Client: The target is a thioredoxin-like fold domain-containing protein from Geomicrobium: MIAELSEQQFNEYERGYVLVVSPFCYTCQIAERFVYEASKVCGIEGSVYKINLQLTKHVAEKEQIMSVPTLLYKDGEHRERLVTMKSVLNVVHWMSAREEEH

The starting nanobody, numbered sequentially along its chain, is: DVQLQASGGGSVQAGGSLRLSCVASQNIDDLVDMGWYRQVPGSQRERVALIKGNRIKYAGSVEGRFTISRDNAKNSIYLQMNNLKPEDSAVYYCRARKIKTYWGQGTQVTVSS

Predicted starting complex, target first:
Amino acid sequence: MIAELSEQQFNEYERGYVLVVSPFCYTCQIAERFVYEASKVCGIEGSVYKINLQLTKHVAEKEQIMSVPTLLYKDGEHRERLVTMKSVLNVVHWMSAREEEH
Amino acid sequence: DVQLQASGGGSVQAGGSLRLSCVASQNIDDLVDMGWYRQVPGSQRERVALIKGNRIKYAGSVEGRFTISRDNAKNSIYLQMNNLKPEDSAVYYCRARKIKTYWGQGTQVTVSS
Repeated sequence: MIAELSEQQFNEYERGYVLVVSPFCYTCQIAERFVYEASKVCGIEGSVYKINLQLTKHVAEKEQIMSVPTLLYKDGEHRERLVTMKSVLNVVHWMSAREEEH
Repeated sequence: DVQLQASGGGSVQAGGSLRLSCVASQNIDDLVDMGWYRQVPGSQRERVALIKGNRIKYAGSVEGRFTISRDNAKNSIYLQMNNLKPEDSAVYYCRARKIKTYWGQGTQVTVSS
């Protein structure tokens, strides 16, 4: 549903959203569905990816990821994150604010 | 990797029109955003127009005069430039992005008084 990035691809990805997940994480499965549906509503499906934290350990350290799921917004070195994804609408509002501001 | 070929630049008098084209080497359906940037020597490249999903944004200095569009069947994006001013003189670059950013080689636009 949401395409997965390698660590190298994460480092190359300049601007957009990255959902940070872990294997065998039920709340991550729910978050992925919310993020996918929100990306469709916002018209930005192509700007949304995911990473598997177990396969991208240097990213976890560098980005100081403390929990999963985490929705990360990247814009060059700029970072914003959403750690509580309550609903599709919650994610839509968060994404829309990033799209208006950036 | 995606290769972008920009064309359509040239010399026109103020008030004139030009249409820039940018042809991609691959299907552009998968590209996240596409845009036109311009640069004069000694300055930073500035964004002129952007298509991202169903959103279109323009620089304030060109809004109402320039129109960006895309044609997925032709793997192309366009910039229609109307009512050109000498201040619009620059090299215009098309840009496309998925994970990586891809730039065209640029096309010169020169607007004389």

Consultant: Every structure and effect on binding discussed here is a computed estimate, plausible but not measured.

Client: Is the interaction with the target likely to be reinforced by D29S/K52Y/G53H?

Consultant: Yes, it is predicted to be greatly reinforced, and this mutant becomes the baseline. In the binder's CDR2, Lys52 forms a salt bridge with target Glu99, whereas Tyr52 hydrogen-bonds to target Arg15 and Glu99 and rests against Glu99 and His102. Gly53 only grazes target Gly43, but His53 lies against target Ile44 and Gly46 and hydrogen-bonds to Ser47. Position 29 in CDR1 stays clear of the target. Rings with polar groups seem to suit this surface, though the replacements cannot be credited separately here.

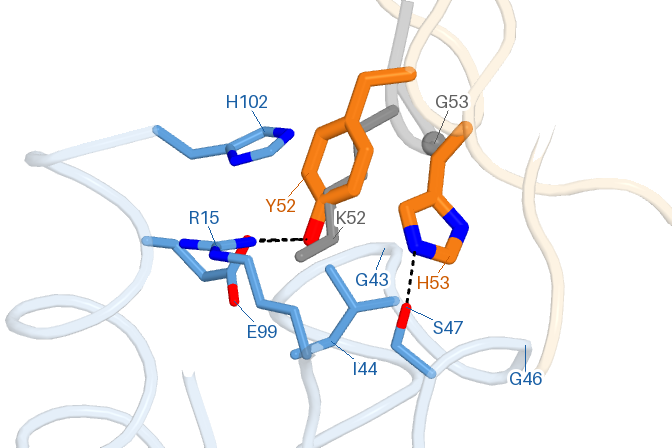
K52Y/G53H near target Arg15, Ile44, Ser47 and Glu99, with old side chains gray, new ones orange and target residues blue. The close-ups each come from a single predicted structure, whose polar contacts are dashed; the text follows the consensus of the predictions, so the two can differ.

Client: Does D33G/Y52W/K100L disrupt the binder's association with the target?

Consultant: Yes, predicted association is badly disrupted. Binder Trp52 keeps the hydrogen bond to target Glu99 but merely leans on Arg15, perhaps for want of tyrosine's hydroxyl. Gly33 in CDR1 gives up a faint contact with target His102, while Leu100 in CDR3 still touches target Glu12, without lysine's complementary charge.

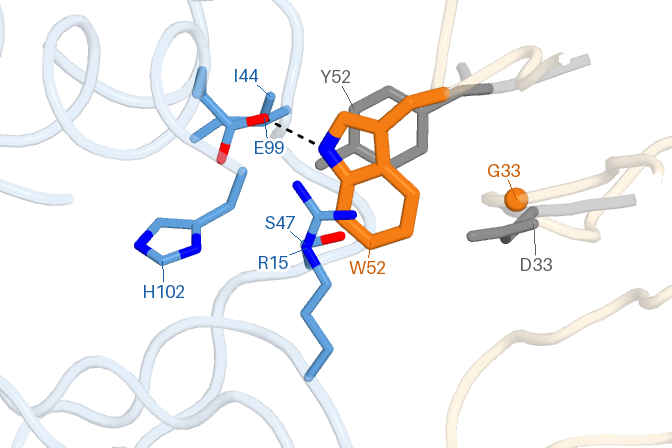
Y52W and D33G with target Arg15, Glu99 and His102.

Client: Should Y52E/H53L go into the affinity-maturation round?

Consultant: No; it is expected to undermine binding severely. No reliable placement emerges for this mutant, so its contacts are unknown. It removes the CDR2 rings that hydrogen-bond to target Arg15, Glu99 and Ser47, which may be why.

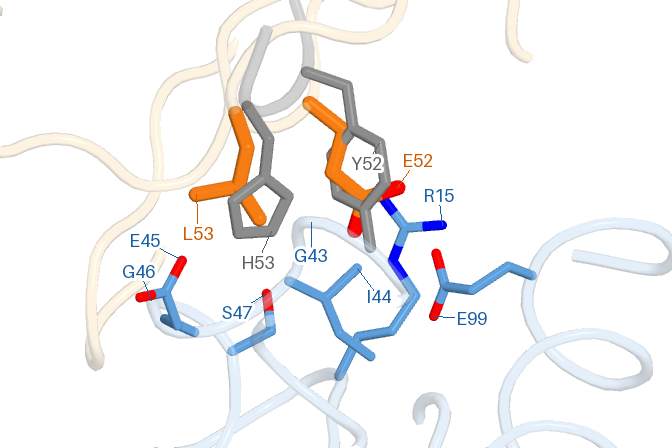
Y52E/H53L with target Arg15, Ile44, Ser47 and Glu99.

Client: Can you tell me whether Y52F improves the predicted affinity?

Consultant: No, predicted affinity drops. Binder Phe52 sits against target Arg15 but loses tyrosine's hydrogen bonds to Arg15 and Glu99, along with its packing against Glu99 and His102. Only the hydroxyl is removed, which suggests that it both bonds to these charged residues and helps seat the ring.

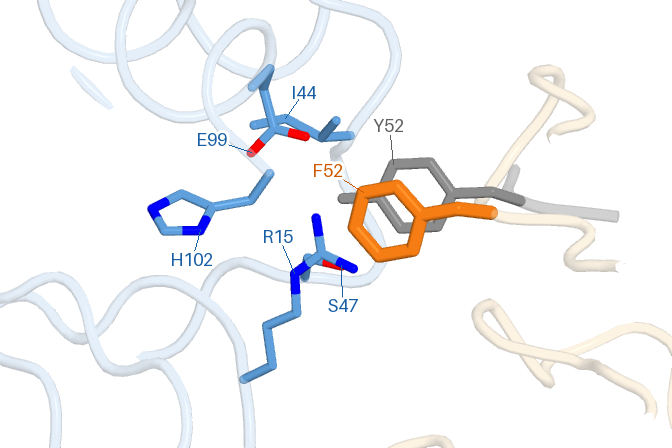
Y52F beside target Arg15, Glu99 and His102.

Client: Is V32K/L50R likely to reinforce the interaction?

Consultant: No, the modelled interaction is greatly undermined. In the baseline, Val32 in CDR1 rests on target Gly46, and Leu50 in CDR2 just brushes target His102. Long, charged side chains may fit poorly there, but the mutant's position is too uncertain to show which is responsible.

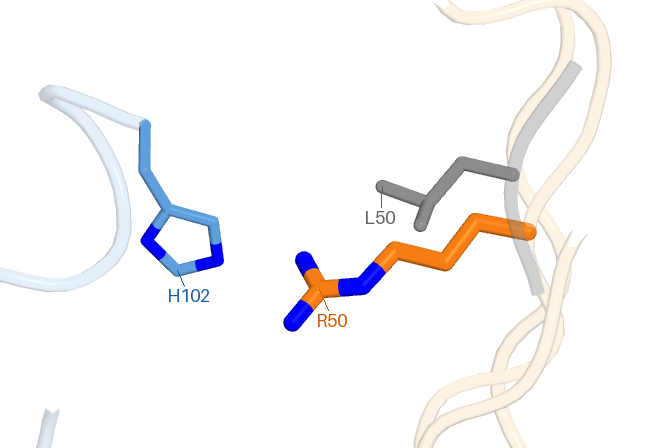
L50R beside target His102.

Client: Does Y52A/I99L disrupt association?

Consultant: Yes, the prediction is a severe disruption, with no dependable bound arrangement. Alanine lacks the ring and hydroxyl of binder Tyr52. Leucine reshapes position 99 in CDR3, where isoleucine nestles among target Leu5, Gln9, Glu12, Tyr13 and Tyr49. Either could contribute.

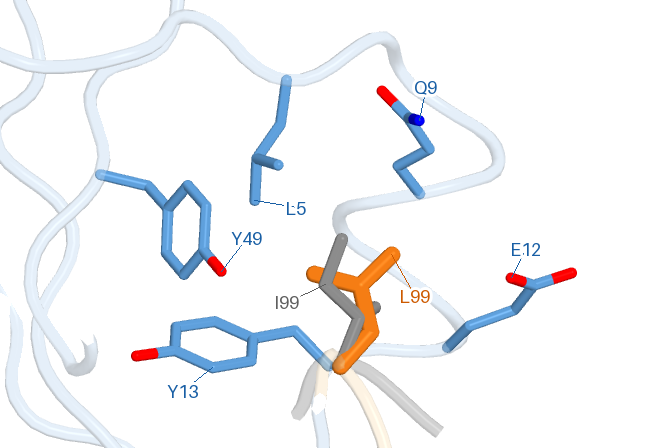
I99L among target Leu5, Gln9, Glu12, Tyr13 and Tyr49.

Client: Should H53G go into affinity maturation?

Consultant: No; computed binding suffers greatly. Restoring glycine removes the binder ring that meets target Ile44, Gly46 and Ser47, and the nanobody no longer settles convincingly on the target. This lone reversal suggests that His53 is an important part of the first mutant's gain.

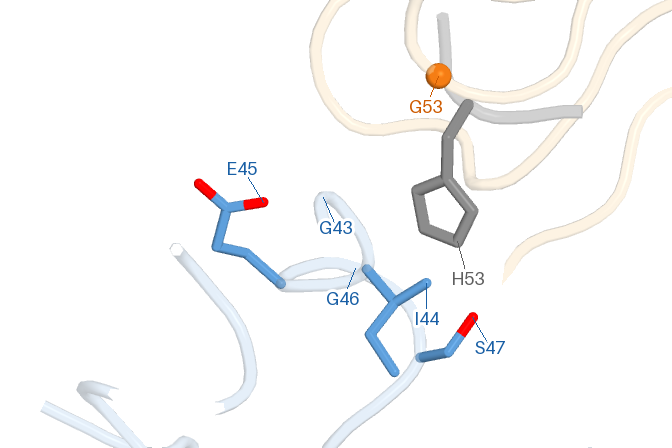
H53G beside the target loop from Gly43 to Ser47.

Client: Does I99L/T101I improve the expected affinity?

Consultant: No, expected affinity drops. Binder Leu99 keeps most of isoleucine's packing, losing target Glu12 and adding a backbone hydrogen bond with Glu14. Nearby, binder Ile101 touches Glu14 but cannot supply threonine's hydrogen bond. The salt bridge from binder Arg95 to Glu14 also goes, as does Tyr52's bond to target Arg15. Losing these polar contacts may outweigh the new one.

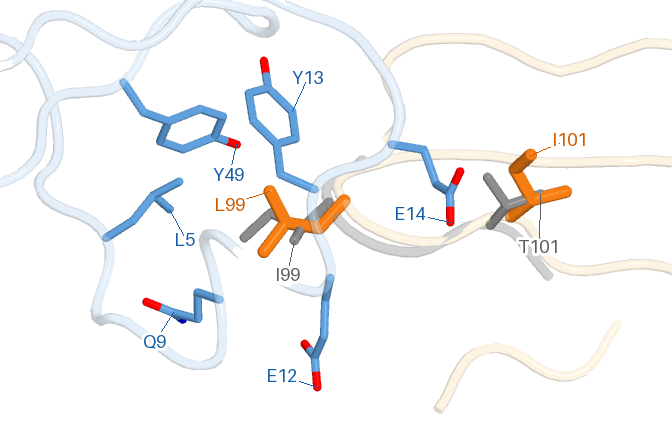
I99L/T101I with target Leu5, Tyr13, Glu14 and Tyr49.

Client: Is the interaction likely to be reinforced by D33E?

Consultant: Yes, it is predicted to be reinforced, and D33E joins the baseline. Asp33 in CDR1 hardly reaches target His102, while Glu33 hydrogen-bonds to it. The charge is unchanged, so the extra methylene probably helps by bringing the carboxylate within range.

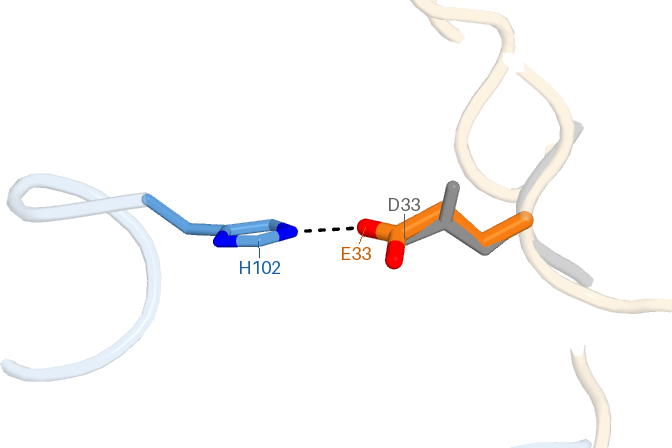
D33E beside target His102.

Client: Does Y52H disrupt association with the target?

Consultant: Yes, modelled association is disrupted. Binder His52 retains the hydrogen bond to target Glu99 but only packs against Arg15, perhaps because it is too short to bridge them as tyrosine does. Binder Glu33 trades target His102 for a salt bridge with Arg15, which also ends up near the binder's like-charged Arg47 and Lys57.

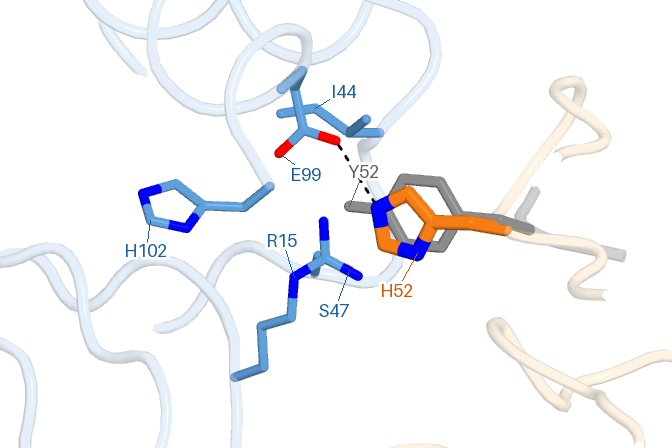
Y52H with target Arg15, Glu99 and His102.

Client: Does Y52K/H53G/K98P belong in the maturation round?

Consultant: No; it is predicted to weaken binding greatly, and no trustworthy complex emerges. The binder loses the Tyr52 and His53 rings, while proline may constrain CDR3 where Lys98 skims target Tyr13, Gly46 and Tyr49. H53G is very damaging alone, so this says little about the other replacements.

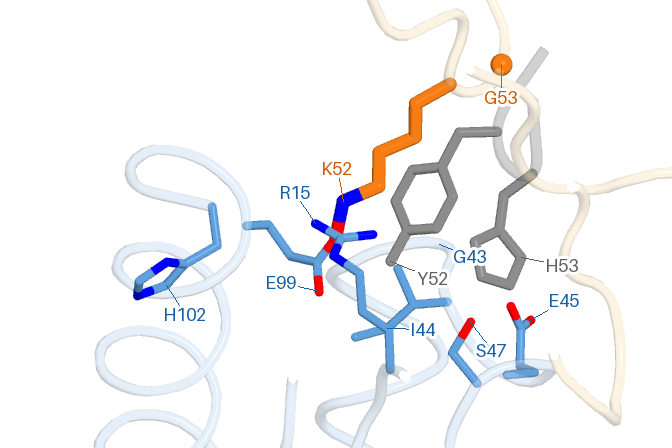
Y52K and H53G with target Arg15, Ile44, Ser47 and Glu99.

Client: Would V32L/H53F/T101N improve the computed affinity?

Consultant: No, computed affinity drops sharply. Binder Leu32 adds contact with target Ser47, and Asn101 preserves the hydrogen bond to target Glu14. Phe53 covers target Ile44, Gly46 and Ser47 but lacks histidine's bond to Ser47. Binder Glu33 and Tyr52 also lose their bonds to target His102 and Arg15, respectively. Greasy contact appears a poor substitute for these polar links.

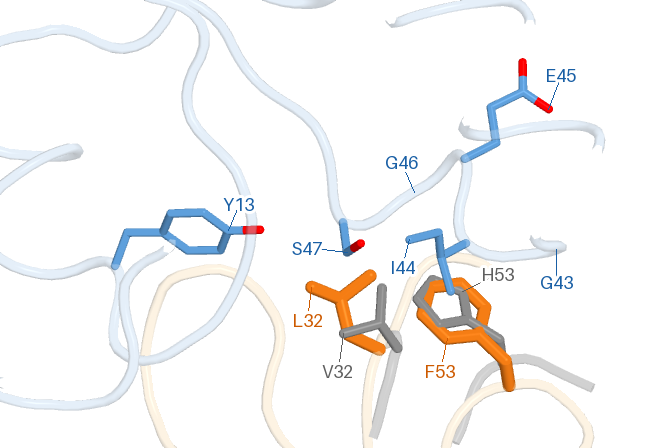
H53F and V32L with target Ile44, Gly46 and Ser47.

Client: Is R97I likely to strengthen the interaction?

Consultant: No, the predicted interaction weakens. Arg97 in CDR3 lies along target Arg15 and hydrogen-bonds to its backbone, despite their shared positive charge. The shorter, nonpolar Ile97 makes no lasting contact, so relieving the repulsion apparently does not repay the loss.

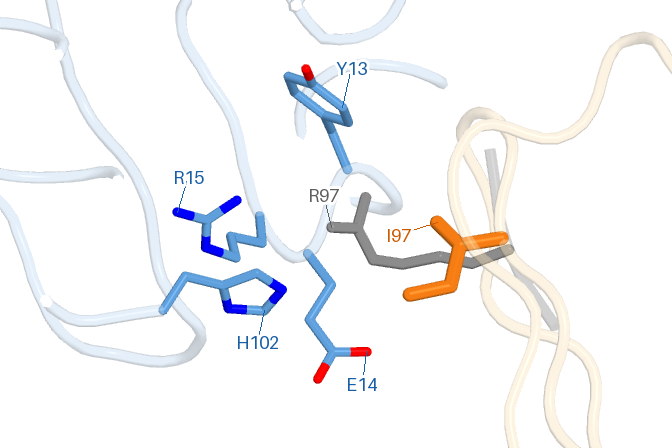
R97I near target Tyr13, Glu14 and Arg15.

Client: Does Y52W/I99L disrupt the binder's association?

Consultant: Yes, association is expected to be strongly disrupted. Binder Trp52 hydrogen-bonds to target Glu99 and His102 but lets go of Arg15, and binder Glu33 loses its bond to His102. Leu99 again exchanges contact with target Glu12 for a backbone bond with Glu14. The bulky indole may upset the polar network, though neither replacement is isolated.

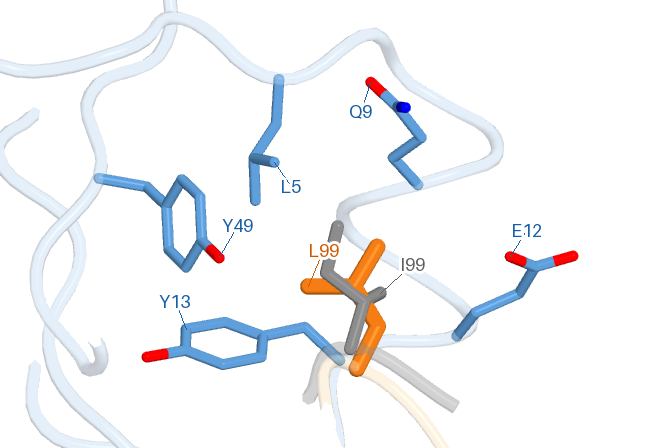
I99L with target Leu5, Gln9, Glu12, Tyr13 and Tyr49.

Client: Should H53L/I99H/K100E be taken into maturation?

Consultant: No; modelled binding is far poorer, and the placement is too doubtful to read contacts from. Plausibly, binder Leu53 forfeits the bond to target Ser47, His99 brings polarity to the patch around target Leu5 and Tyr49, and Glu100 repels target Glu12.

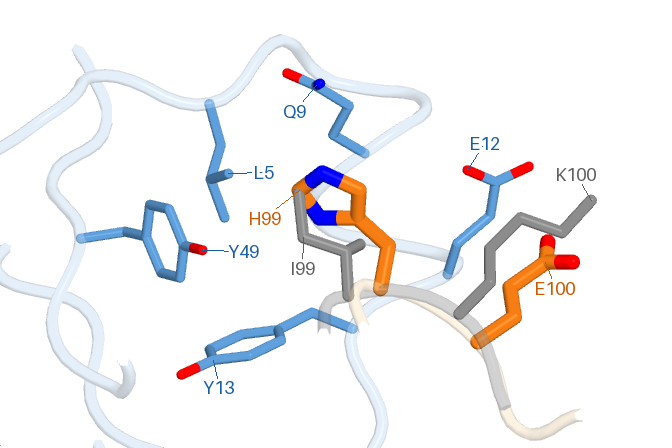
I99H and K100E, overlaid on the baseline's pose, with target Leu5, Glu12, Tyr13 and Tyr49.

Client: Can you say whether R55K/K100P improves predicted affinity?

Consultant: No, predicted affinity falls steeply. Arg55 in CDR2 hydrogen-bonds to the backbone of target Cys42, while Lys55 finds no stable partner despite having the same charge. Binder Pro100 retains little of lysine's contact with target Glu12 and may distort CDR3. Their shares of the loss cannot be separated.

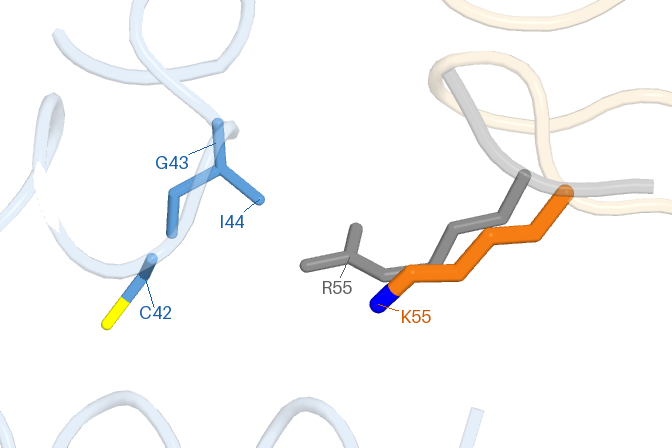
R55K near target Cys42, Gly43 and Ile44.

Client: Is the interaction likely to be reinforced by L31F/M34V?

Consultant: Yes, the computed interaction is reinforced, and both replacements enter the baseline. Neither CDR1 position makes sustained contact with the target before or after, so contacts do not explain the gain. They might support the loop carrying binder Val32 and Glu33, but that is conjecture.

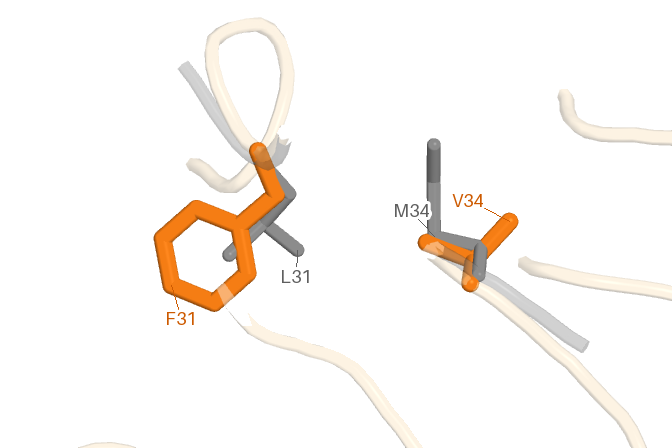
L31F/M34V in the binder, with no target residue close enough to be drawn.

Client: Does Y52R disrupt association?

Consultant: No, predicted association is about the same, and the baseline keeps Tyr52. Binder Arg52 replaces tyrosine's bonds with a salt bridge to target Glu99 and a hydrogen bond to Ser47, while lying against like-charged Arg15. Binder Glu33 switches from target His102 to Arg15, and binder Arg95 loses its salt bridge with target Glu14. Gains and losses seem to cancel.

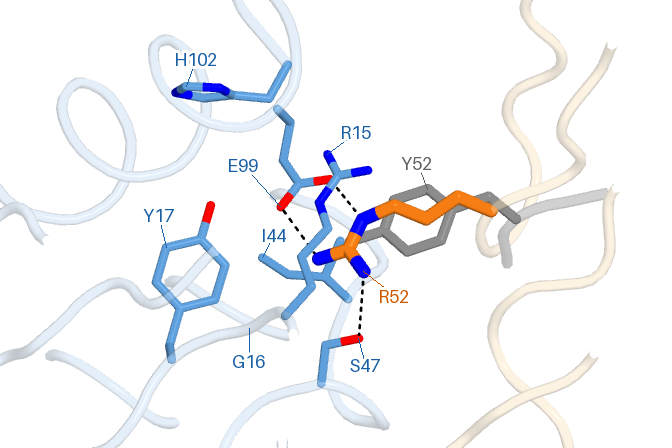
Y52R with target Arg15, Ser47, Glu99 and His102.

Client: Should R97H go into the affinity-maturation round?

Consultant: No; it is expected to undermine binding. Binder His97 keeps arginine's bond to the backbone of target Arg15 and packs against Tyr13, Glu14 and Arg15. Binder Ile99 gains a backbone bond with Glu14, while Leu50 loses contact with target His102. These contacts do not readily explain the decline.

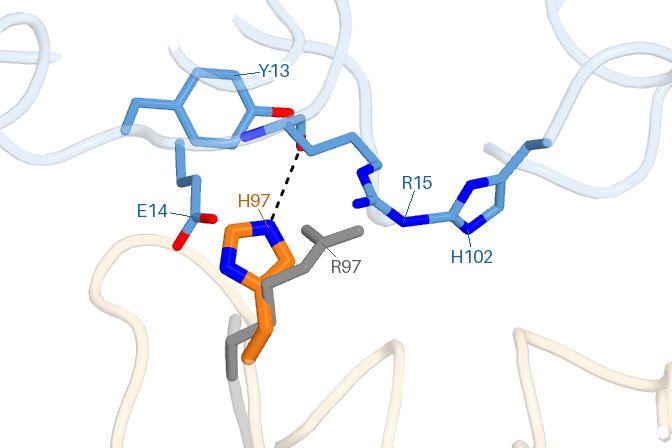
R97H near target Tyr13, Glu14 and Arg15.

Client: Which design comes out best overall?

Consultant: The one carrying D29S/L31F/D33E/M34V/K52Y/G53H, which has a confidently modelled interface and is predicted to bind far better than the start: DVQLQASGGGSVQAGGSLRLSCVASQNISDFVEVGWYRQVPGSQRERVALIYHNRIKYAGSVEGRFTISRDNAKNSIYLQMNNLKPEDSAVYYCRARKIKTYWGQGTQVTVSS

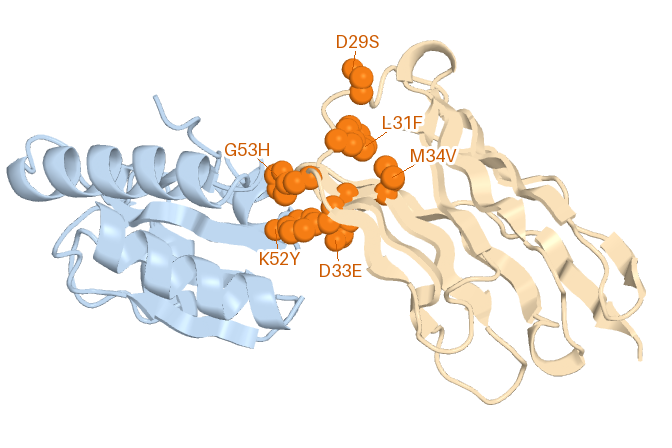
The whole final complex, with the target pale blue, the binder pale orange and side chains that differ from the start as orange spheres.

Client: What does this target want from a binder?

Consultant: The predictions favor CDR2 side chains that combine packing with hydrogen bonding. Binder position 53 does best with histidine, against target Ile44, Gly46 and Ser47. Position 52 seems to need reach and a polar tip near target Arg15 and Glu99: tyrosine serves, arginine does about as well, and phenylalanine and histidine fall short. In CDR1, they favor Glu33 reaching target His102, and the Phe31 and Val34 pair for unclear reasons.

In CDR3, they favor arginine over isoleucine or histidine at 97, beside target Arg15. The best design also keeps Ile99 against target Leu5, Tyr13 and Tyr49, Lys100 against target Glu12, and Arg95 and Thr101 bonded to target Glu14, though no mutant isolates their contributions.

The predictions argue against stripping the ring from binder position 53 or trading hydrogen bonds for hydrophobic bulk. More tentatively, since the evidence comes from combined replacements, they discourage tryptophan at 52, leucine at 99, positive charges at 32 and 50, lysine in place of Arg55, and proline at 98 or 100.